Side-chain preferences of a minibinder against the probable Fe(2+)-trafficking protein

The surface that the binder covered on the probable Fe(2+)-trafficking protein combined a hydrophobic patch of leucine, methionine and phenylalanine with a proline-bearing loop and a border of charged helical residues. The binder was a helical protein of 94 residues. All structures and binding effects described here were inferred by computation, and none was observed experimentally.

Target sequence: MARMVYCIKLNQELEGLDKAPIPGEIGKRVYEQVSKQAWKMFEEHFKMVMNEYRLNLMDPRTDEIFKQQVQQFLFSGTAARPEGFVEPTS

Starting binder sequence: SPDYAAIFMREIFKVSRTFNKLVREYGDLFDEKSRELSRRILEYGLRFQNALLEFIEAESKGEEEKKEKARREGEEYLRRAREFLEELERRFER

A model of the two together, with the target as the first chain:
């Protein structure tokens, strides 16, 4: 039997994730308030961000960028760009 | 069925935070063995990252054989990174 959540991103009751997808308070929020469908959308979004900005998951700056992207994409849409992110100059 | 991409993200961020904490706290004390372990952790972390990205793409495209291959590789790379991380941790915890 699928666990149902009221998905704050899609504004309807949808199947939730089996487990929190990341540790800490933001992962708990996602587990409680974000559907599996919306999380899949975020995964594709973050894949694009990682590729475009050549992020490395082992870099401590990436953890903060990831959290900011989760907040912006799933919870507010008005969150500022990740702190420390600078577009490349050419 | 498990949400493998979510599981993978959870686990690699745990590895990253633990690794970077060790580097921050003990990096000036690393001997050659500790530096080699660090290189292995970073190598397998990058391999894992590539497997994770392949998994997400294959899942979105419905490419089941590619998805399963990426899952198996991701699991193996994550396991190796964790093993090296645990060995590095032991050198500083007694």
């Amino acid at each position: 039997m699928a666990r149902m959540v009221y998905c704050i991103k899609l504004n309807q009751e949808l199947e939730g994730l089996d487990k929190a997808p990341i540790p800490g308070e933001i992962g708990k929020r996602v587990y409680e308030q974000v559907s599996k469908q919306a999380w899949k959308m975020f995964e594709e979004h973050f894949k694009m961000v990682m590729n475009e900005y050549r992020l490395n998951l082992m870099d401590p700056r990436t953890d903060e960028i990831f959290k900011q992207q989760v907040q912006q994409f799933l919870f507010s849409g008005t969150a500022a760009r990740p702190e420390g992110f600078v577009e490349p100059t050419s | 069925s498990p949400d493998y991409a979510a599981i993978f993200m959870r686990e690699i961020f745990k590895v990253s935070r633990t690794f970077n904490k060790l580097v921050r706290e003990y990096g000036d004390l690393f001997d050659e063995k500790s530096r080699e372990l660090s290189r292995r952790i970073l190598e397998y972390g990058l391999r894992f990252q590539n497997a994770l990205l392949e998994f997400i793409e294959a899942e979105s495209k419905g490419e089941e054989e590619k998805k399963e291959k990426a899952r198996r590789e991701g699991e193996e790379y994550l396991r190796r990174a964790r093993e090296f991380l645990e060995e590095l941790e032991r050198r500083f915890e007694r």

In the starting model, the binder's first two helices enclosed target Leu57 and Met58, while binder Ser16, Asn20 and Gln49 hydrogen-bonded to the backbone of the loop carrying them. Each candidate was built on, and compared with, the best design up to that point, called the reference.

The first candidate, Pro2 to Lys with Leu53 to Asp, was predicted to bind less avidly than the reference and was discarded. Position 2, in the binder's opening loop, only grazed target Asp18 in either form. In helix 2, Leu53 had rested against target Lys47 and Met50, whereas the aspartate kept only Lys47, and binder Gln49 also lost Met50. Uncovering that methionine may have outweighed the contacts gained elsewhere.

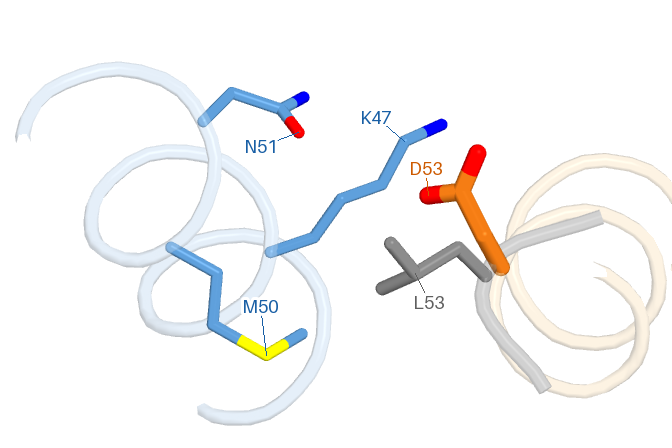
Leu53 to Asp beside target Lys47, Met50 and Asn51, with the old side chain gray, the new one orange and target residues blue. Here and below, any dashes link polar atoms that lie close in one sampled model; only those that persist from model to model count as bonds in the text.

With Met9 to Leu and Glu11 to Lys, both in helix 1, predicted binding went up, and this candidate became the reference. Leucine lay against target Phe66 as methionine had, and position 11 made no lasting contact before or after. The contacts did not explain the gain, although a less flexible hydrophobic side chain could have helped.

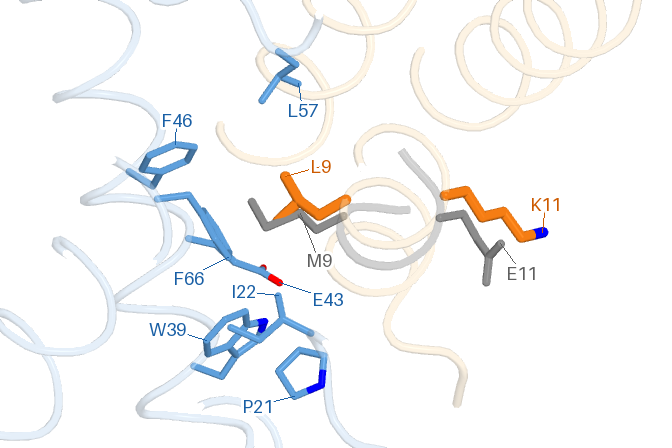
Met9 to Leu and Glu11 to Lys, with target residues including Phe46, Leu57 and Phe66.

Mutating Phe19 to Asp and Glu57 to Val greatly weakened modelled binding, and the reference stood. There, Phe19 in helix 1 covered target Met58, and Glu57 in helix 2 formed a salt bridge with target Lys47. The candidate could not be placed reliably, so its contacts were unknown. A charge beside the methionine and a missing ion pair were both plausible costs.

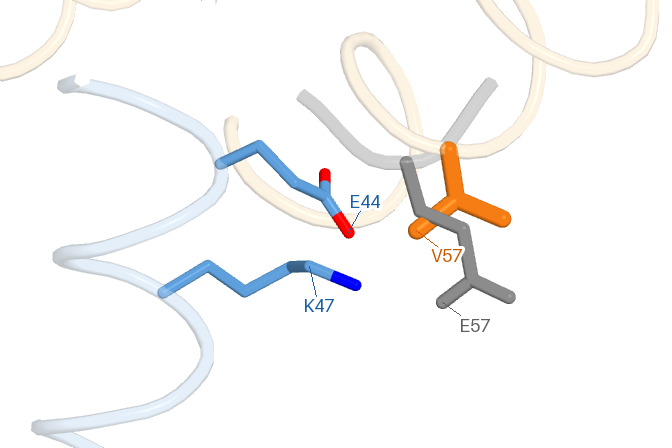
Glu57 to Val, overlaid on the earlier design's pose, near target Glu44 and Lys47.

The candidate carrying Ala6 to Val and Phe13 to Leu was expected to bind far less avidly and was set aside. Position 6 exchanged target Pro21 for Glu43, suggesting that helix 1 had shifted. Phe13 had spanned target Leu57, Asp63 and Phe66, but leucine reached only Phe66, perhaps because it lacked the breadth of the ring.

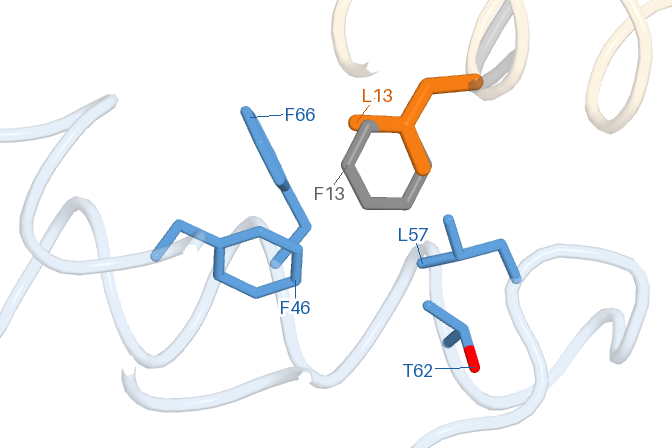
Phe13 to Leu among target Phe46, Leu57, Thr62 and Phe66, with the old binder overlaid on the new pose.

For Phe13 to Tyr with Glu59 to Gln, computed binding fell sharply, and neither was kept. Tyrosine hydrogen-bonded to target Asp63 and touched Pro23, but gave up Leu57 and Phe66. In helix 2, glutamine lost the salt bridge that Glu59 had made with target Lys40. The new hydrogen bond apparently could not repay these combined losses.

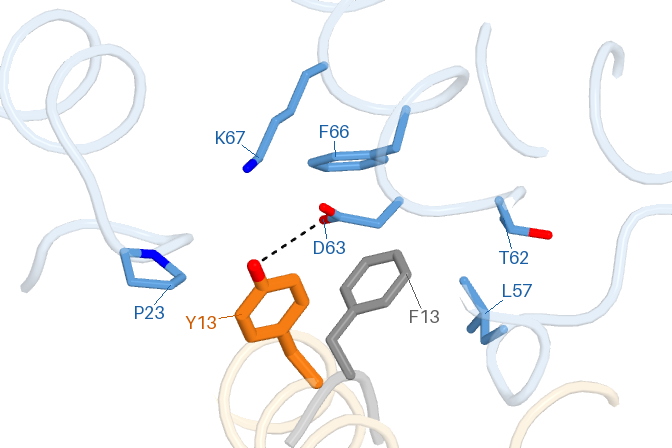
Phe13 to Tyr, with target residues including Pro23, Leu57, Asp63 and Phe66.

Changing Arg17 to Trp and Glu57 to Ala severely weakened predicted binding, leaving the reference in place. Arg17 in helix 1 had paired with target Asp63, and Glu57 with target Lys47. Tryptophan found no stable partner and alanine scarcely reached the lysine, so the loss probably reflected the removal of complementary charges from the border of the site.

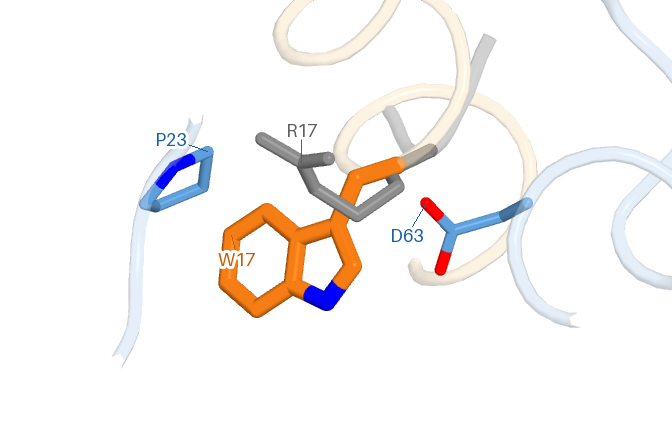
Arg17 to Trp near target Pro23 and Asp63.

The Asp3 to Glu and Leu42 to His mutant was predicted to bind much less tightly and was dropped. In the reference, Asp3 in the opening loop formed a salt bridge with target Lys40, whereas glutamate lay near the similarly charged target Asp18. Leu42 in helix 2 had pressed on target Met58, which the more polar histidine only brushed. Either repulsion or looser packing could have been responsible.

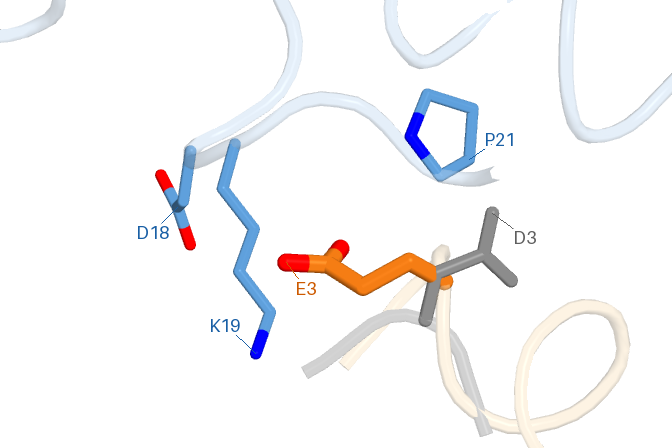
Asp3 to Glu near target Asp18, Lys19 and Pro21, with the old binder overlaid on the new pose.

With Arg10 to Pro and Leu42 to Val, modelled binding dropped steeply, and the reference was retained. Arg10 had touched target Pro21 while lying near the positive Lys19. Proline removed that repulsion and contacted target Pro21, Ile22 and Pro23, but it lacks a backbone amide hydrogen and may have strained helix 1. The shorter valine no longer reached target Met58.

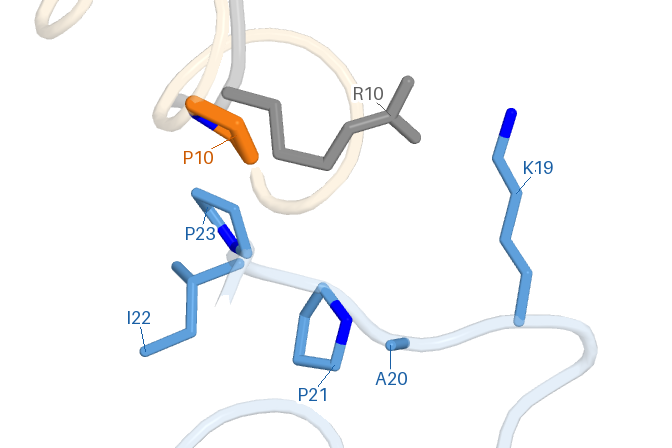
Arg10 to Pro beside the target segment from Lys19 to Pro23.

Introducing Ala5 to Gln and Glu57 to Lys greatly reduced computed binding, and the pair was rejected. In helix 1, glutamine settled against target Glu43, which alanine had hardly touched. The charge reversal at position 57, however, abolished the salt bridge with target Lys47 and most of the contact with it, which seemed the likelier cost.

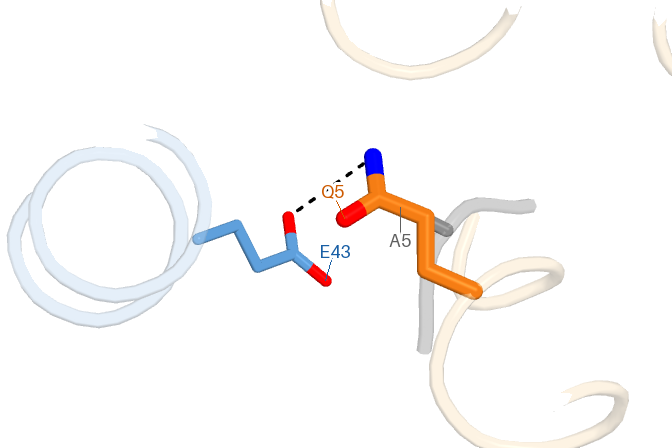
Ala5 to Gln beside target Glu43.

The candidate combining Phe13 to Ala with Gln49 to Tyr was expected to bind far more weakly and went no further. No trustworthy arrangement of the complex emerged. Alanine removed the ring that had covered target Leu57 and Phe66, while tyrosine replaced a helix 2 amide that had hydrogen-bonded to the backbone of target Leu55 and Leu57. The binder may thus have lost an anchor on each helix.

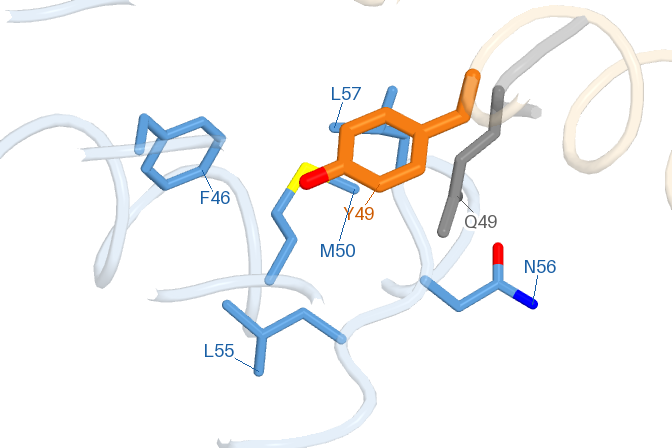
Gln49 to Tyr, overlaid on the earlier design's pose, with target residues including Met50, Leu55 and Leu57.

For Arg10 to Gln with Ser16 to Ala, predicted binding rose, and both mutations entered the reference. Glutamine lay against target Ile22 and Pro23 instead of Pro21, without the repulsion from Lys19. Alanine gave up serine's hydrogen bonds to the backbone of target Leu57 and Met58 but stayed against Met58. Charge relief and alanine's preference for helices were both possible benefits, and they were not tested apart.

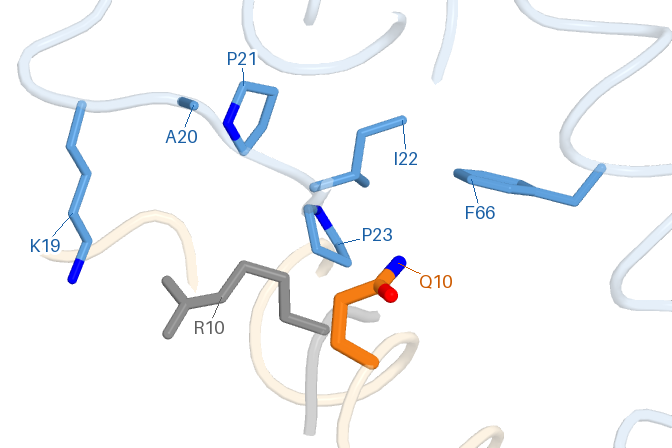
Arg10 to Gln, with target residues including Lys19, Pro21, Ile22 and Pro23.

Mutating Arg17 to Tyr and Leu52 to Ile strongly weakened modelled binding, so neither was adopted. Like tryptophan earlier, tyrosine lost the salt bridge to target Asp63 and made no lasting contact in return. Position 52 in helix 2 remained at the margin of target Leu57, but binder Leu9 lost its contact with that residue, hinting at disturbed packing.

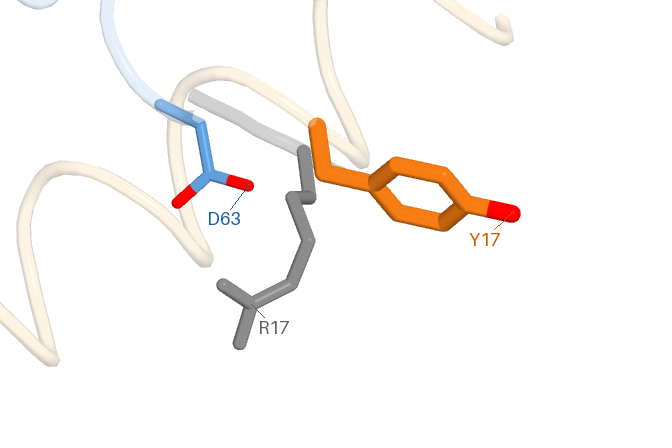
Arg17 to Tyr near target Asp63.

The Leu53 to Phe and Ser60 to Asn mutant was predicted to bind far less avidly and was discarded. Phenylalanine kept target Lys47 and Met50 and added Asn51, while asparagine, further along helix 2, lost a marginal contact with target Glu44. Elsewhere, binder Phe48 gained target Leu57, but binder Asp3 and Ile56 parted from target Lys40 and Lys47, respectively. The larger ring may have changed how the binder sat.

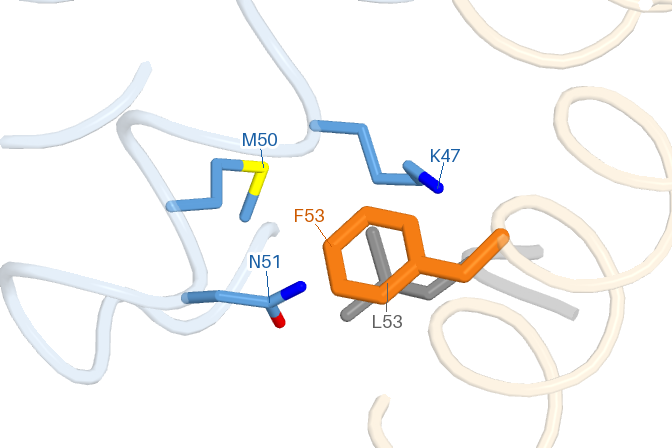
Leu53 to Phe beside target Lys47, Met50 and Asn51.

With Ala6 to Lys and Leu9 to Arg, computed binding went far down, and the reference stayed. Ala6 had fitted against target Pro21, and Leu9 against target Leu57 and Phe66. The candidate's placement was too uncertain to assign contacts, but long, charged side chains presumably suited these nonpolar surroundings poorly.

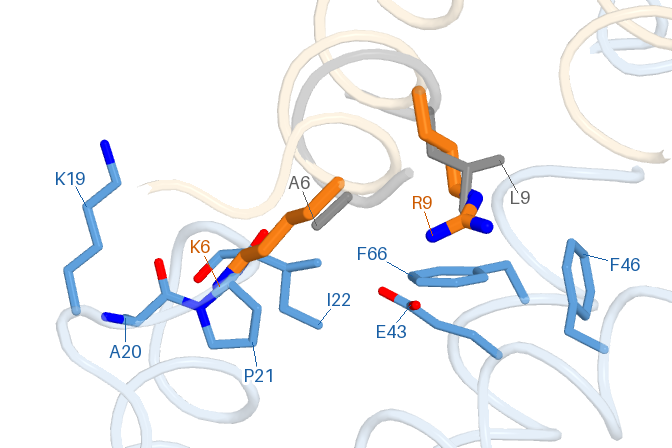
Leu9 to Arg and Ala6 to Lys, overlaid on the earlier design's pose, with target residues including Pro21, Phe46 and Phe66.

Changing Arg17 to Glu and Glu59 to Gln weakened predicted binding, and the candidate was set aside. Glutamate could not replace arginine as a partner for target Asp63, and Gln59 still touched target Lys40 but formed no salt bridge. The lost ion pairs probably mattered, although the decline was smaller than for the candidates with aromatic residues at position 17, suggesting that those had carried additional costs.

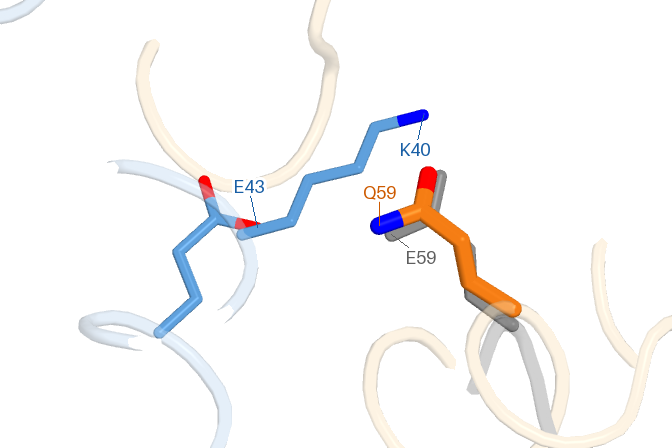
Glu59 to Gln near target Lys40 and Glu43.

The candidate bearing Gln49 to Glu and Leu53 to Gln was expected to bind much less avidly and was not retained. Glu49 kept its hold on target Leu57 but lost Met50, Asn56 and the backbone hydrogen bond to Leu55, plausibly because a carboxylate cannot donate one. Gln53 preserved leucine's contacts and hydrogen-bonded to target Asn51. Meanwhile, binder Phe13 left target Leu57, and binder Asp3 left target Trp39 and Lys40.

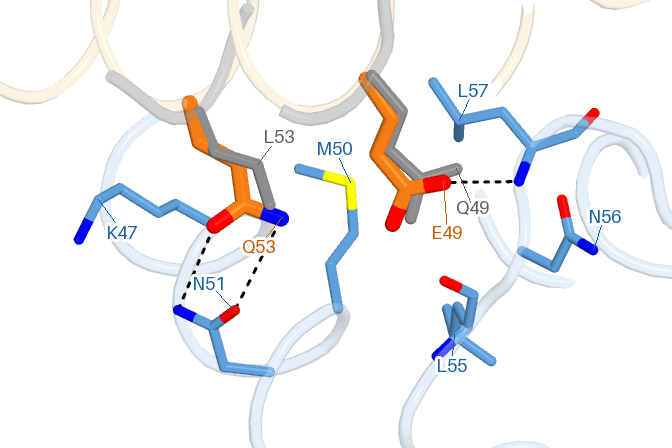
Gln49 to Glu and Leu53 to Gln, with target residues including Met50, Asn51, Leu55 and Leu57.

For Tyr44 to Asn with Gly74 to Ala, modelled binding went up, making this candidate the reference. Neither position, in helices 2 and 3 respectively, made a persistent target contact before or after. Binder Phe48 gained target Leu57, while binder Gln49 lost target Asn56. The benefit was presumably indirect, perhaps through a steadier helix 3 or adjusted packing within the binder.

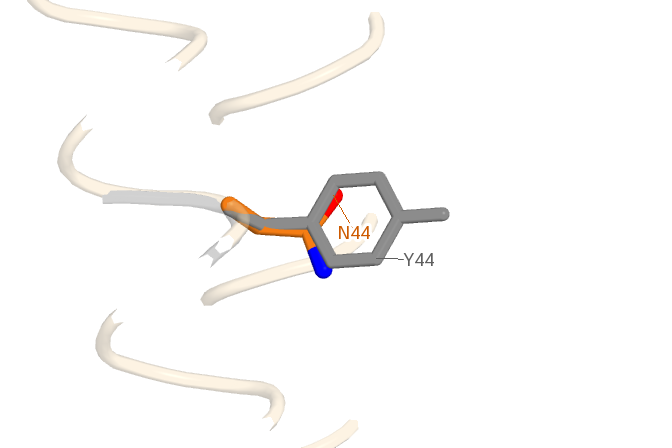
Tyr44 to Asn, with no target residue close enough to be drawn.

Introducing Ala5 to Ser and Val15 to Ile in helix 1 greatly weakened computed binding, and both were dropped. Position 5 still touched target Glu43, position 15 still touched target Met58, and binder Ser60 gained a hydrogen bond to target Glu44. These contacts left the decline unexplained.

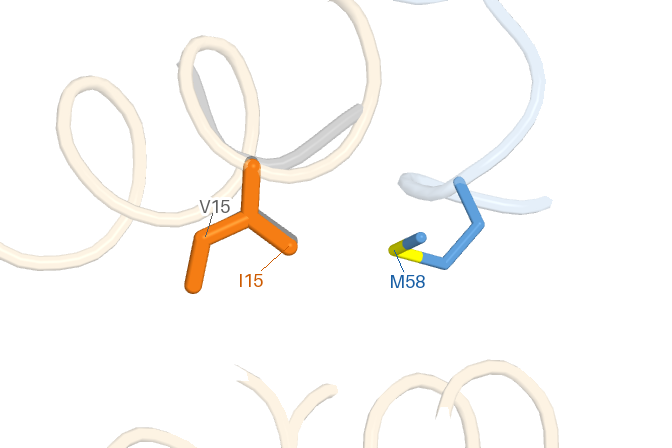
Val15 to Ile beside target Met58.

The Phe13 to Leu and Glu59 to Lys mutant was predicted to bind far less tightly and was rejected. Leucine again kept only target Phe66, giving up Leu57, Thr62 and Asp63. Lysine moved the salt bridge at position 59 from target Lys40 to Glu43, while binder Asp3 and Glu57 lost theirs to target Lys40 and Lys47. The repeated result implicated the loss of the ring, although that mutation was never tested alone.

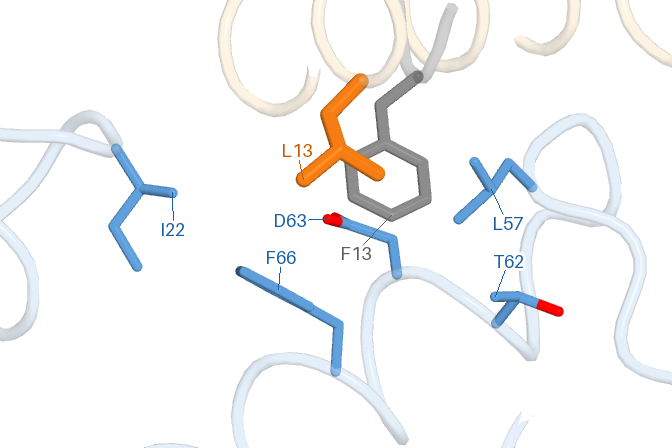
Phe13 to Leu among target Ile22, Leu57, Thr62, Asp63 and Phe66.

The best design overall carried Met9 to Leu, Arg10 to Gln, Glu11 to Lys, Ser16 to Ala, Tyr44 to Asn and Gly74 to Ala. It was predicted to bind far better than the starting design, and its interface was modelled with confidence.

Final binder sequence: SPDYAAIFLQKIFKVARTFNKLVREYGDLFDEKSRELSRRILENGLRFQNALLEFIEAESKGEEEKKEKARREAEEYLRRAREFLEELERRFER

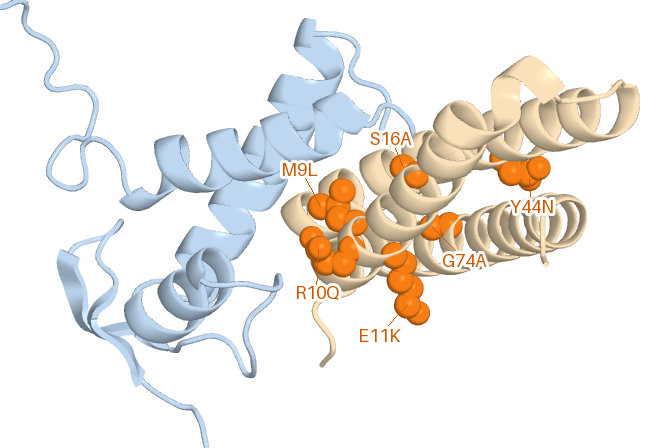
The whole final complex, with the target pale blue, the binder pale orange and the side chains that differ from the start as orange spheres.

Because mutations came in pairs, the preferences of single positions remained inferences. The predictions favored a hydrophobic enclosure for target Leu57 and Met58, built from binder Leu9, Ile12, Phe13, Val15, Ala16, Phe19, Leu42 and Phe48, with Leu9 and Phe13 also covering target Phe66 and Leu53 covering target Met50. Neutral amides suited the target's loops, where binder Asn20 and Gln49 hydrogen-bonded to the backbone and Gln10 lay against target Ile22 and Pro23. The small binder Ala6 fitted beside target Pro21.

Around this core, the predictions favored complementary charges, with binder Arg17 facing target Asp63, binder Glu57 facing target Lys47, and binder Asp3 and Glu59 facing target Lys40. They argued against replacing Phe13 or Gln49, putting charges at the binder's hydrophobic positions 9, 19 and 53, loosening the contact at position 42, placing proline within helix 1, or breaking the border salt bridges. A new hydrogen bond or contact was generally a poor exchange for these interactions.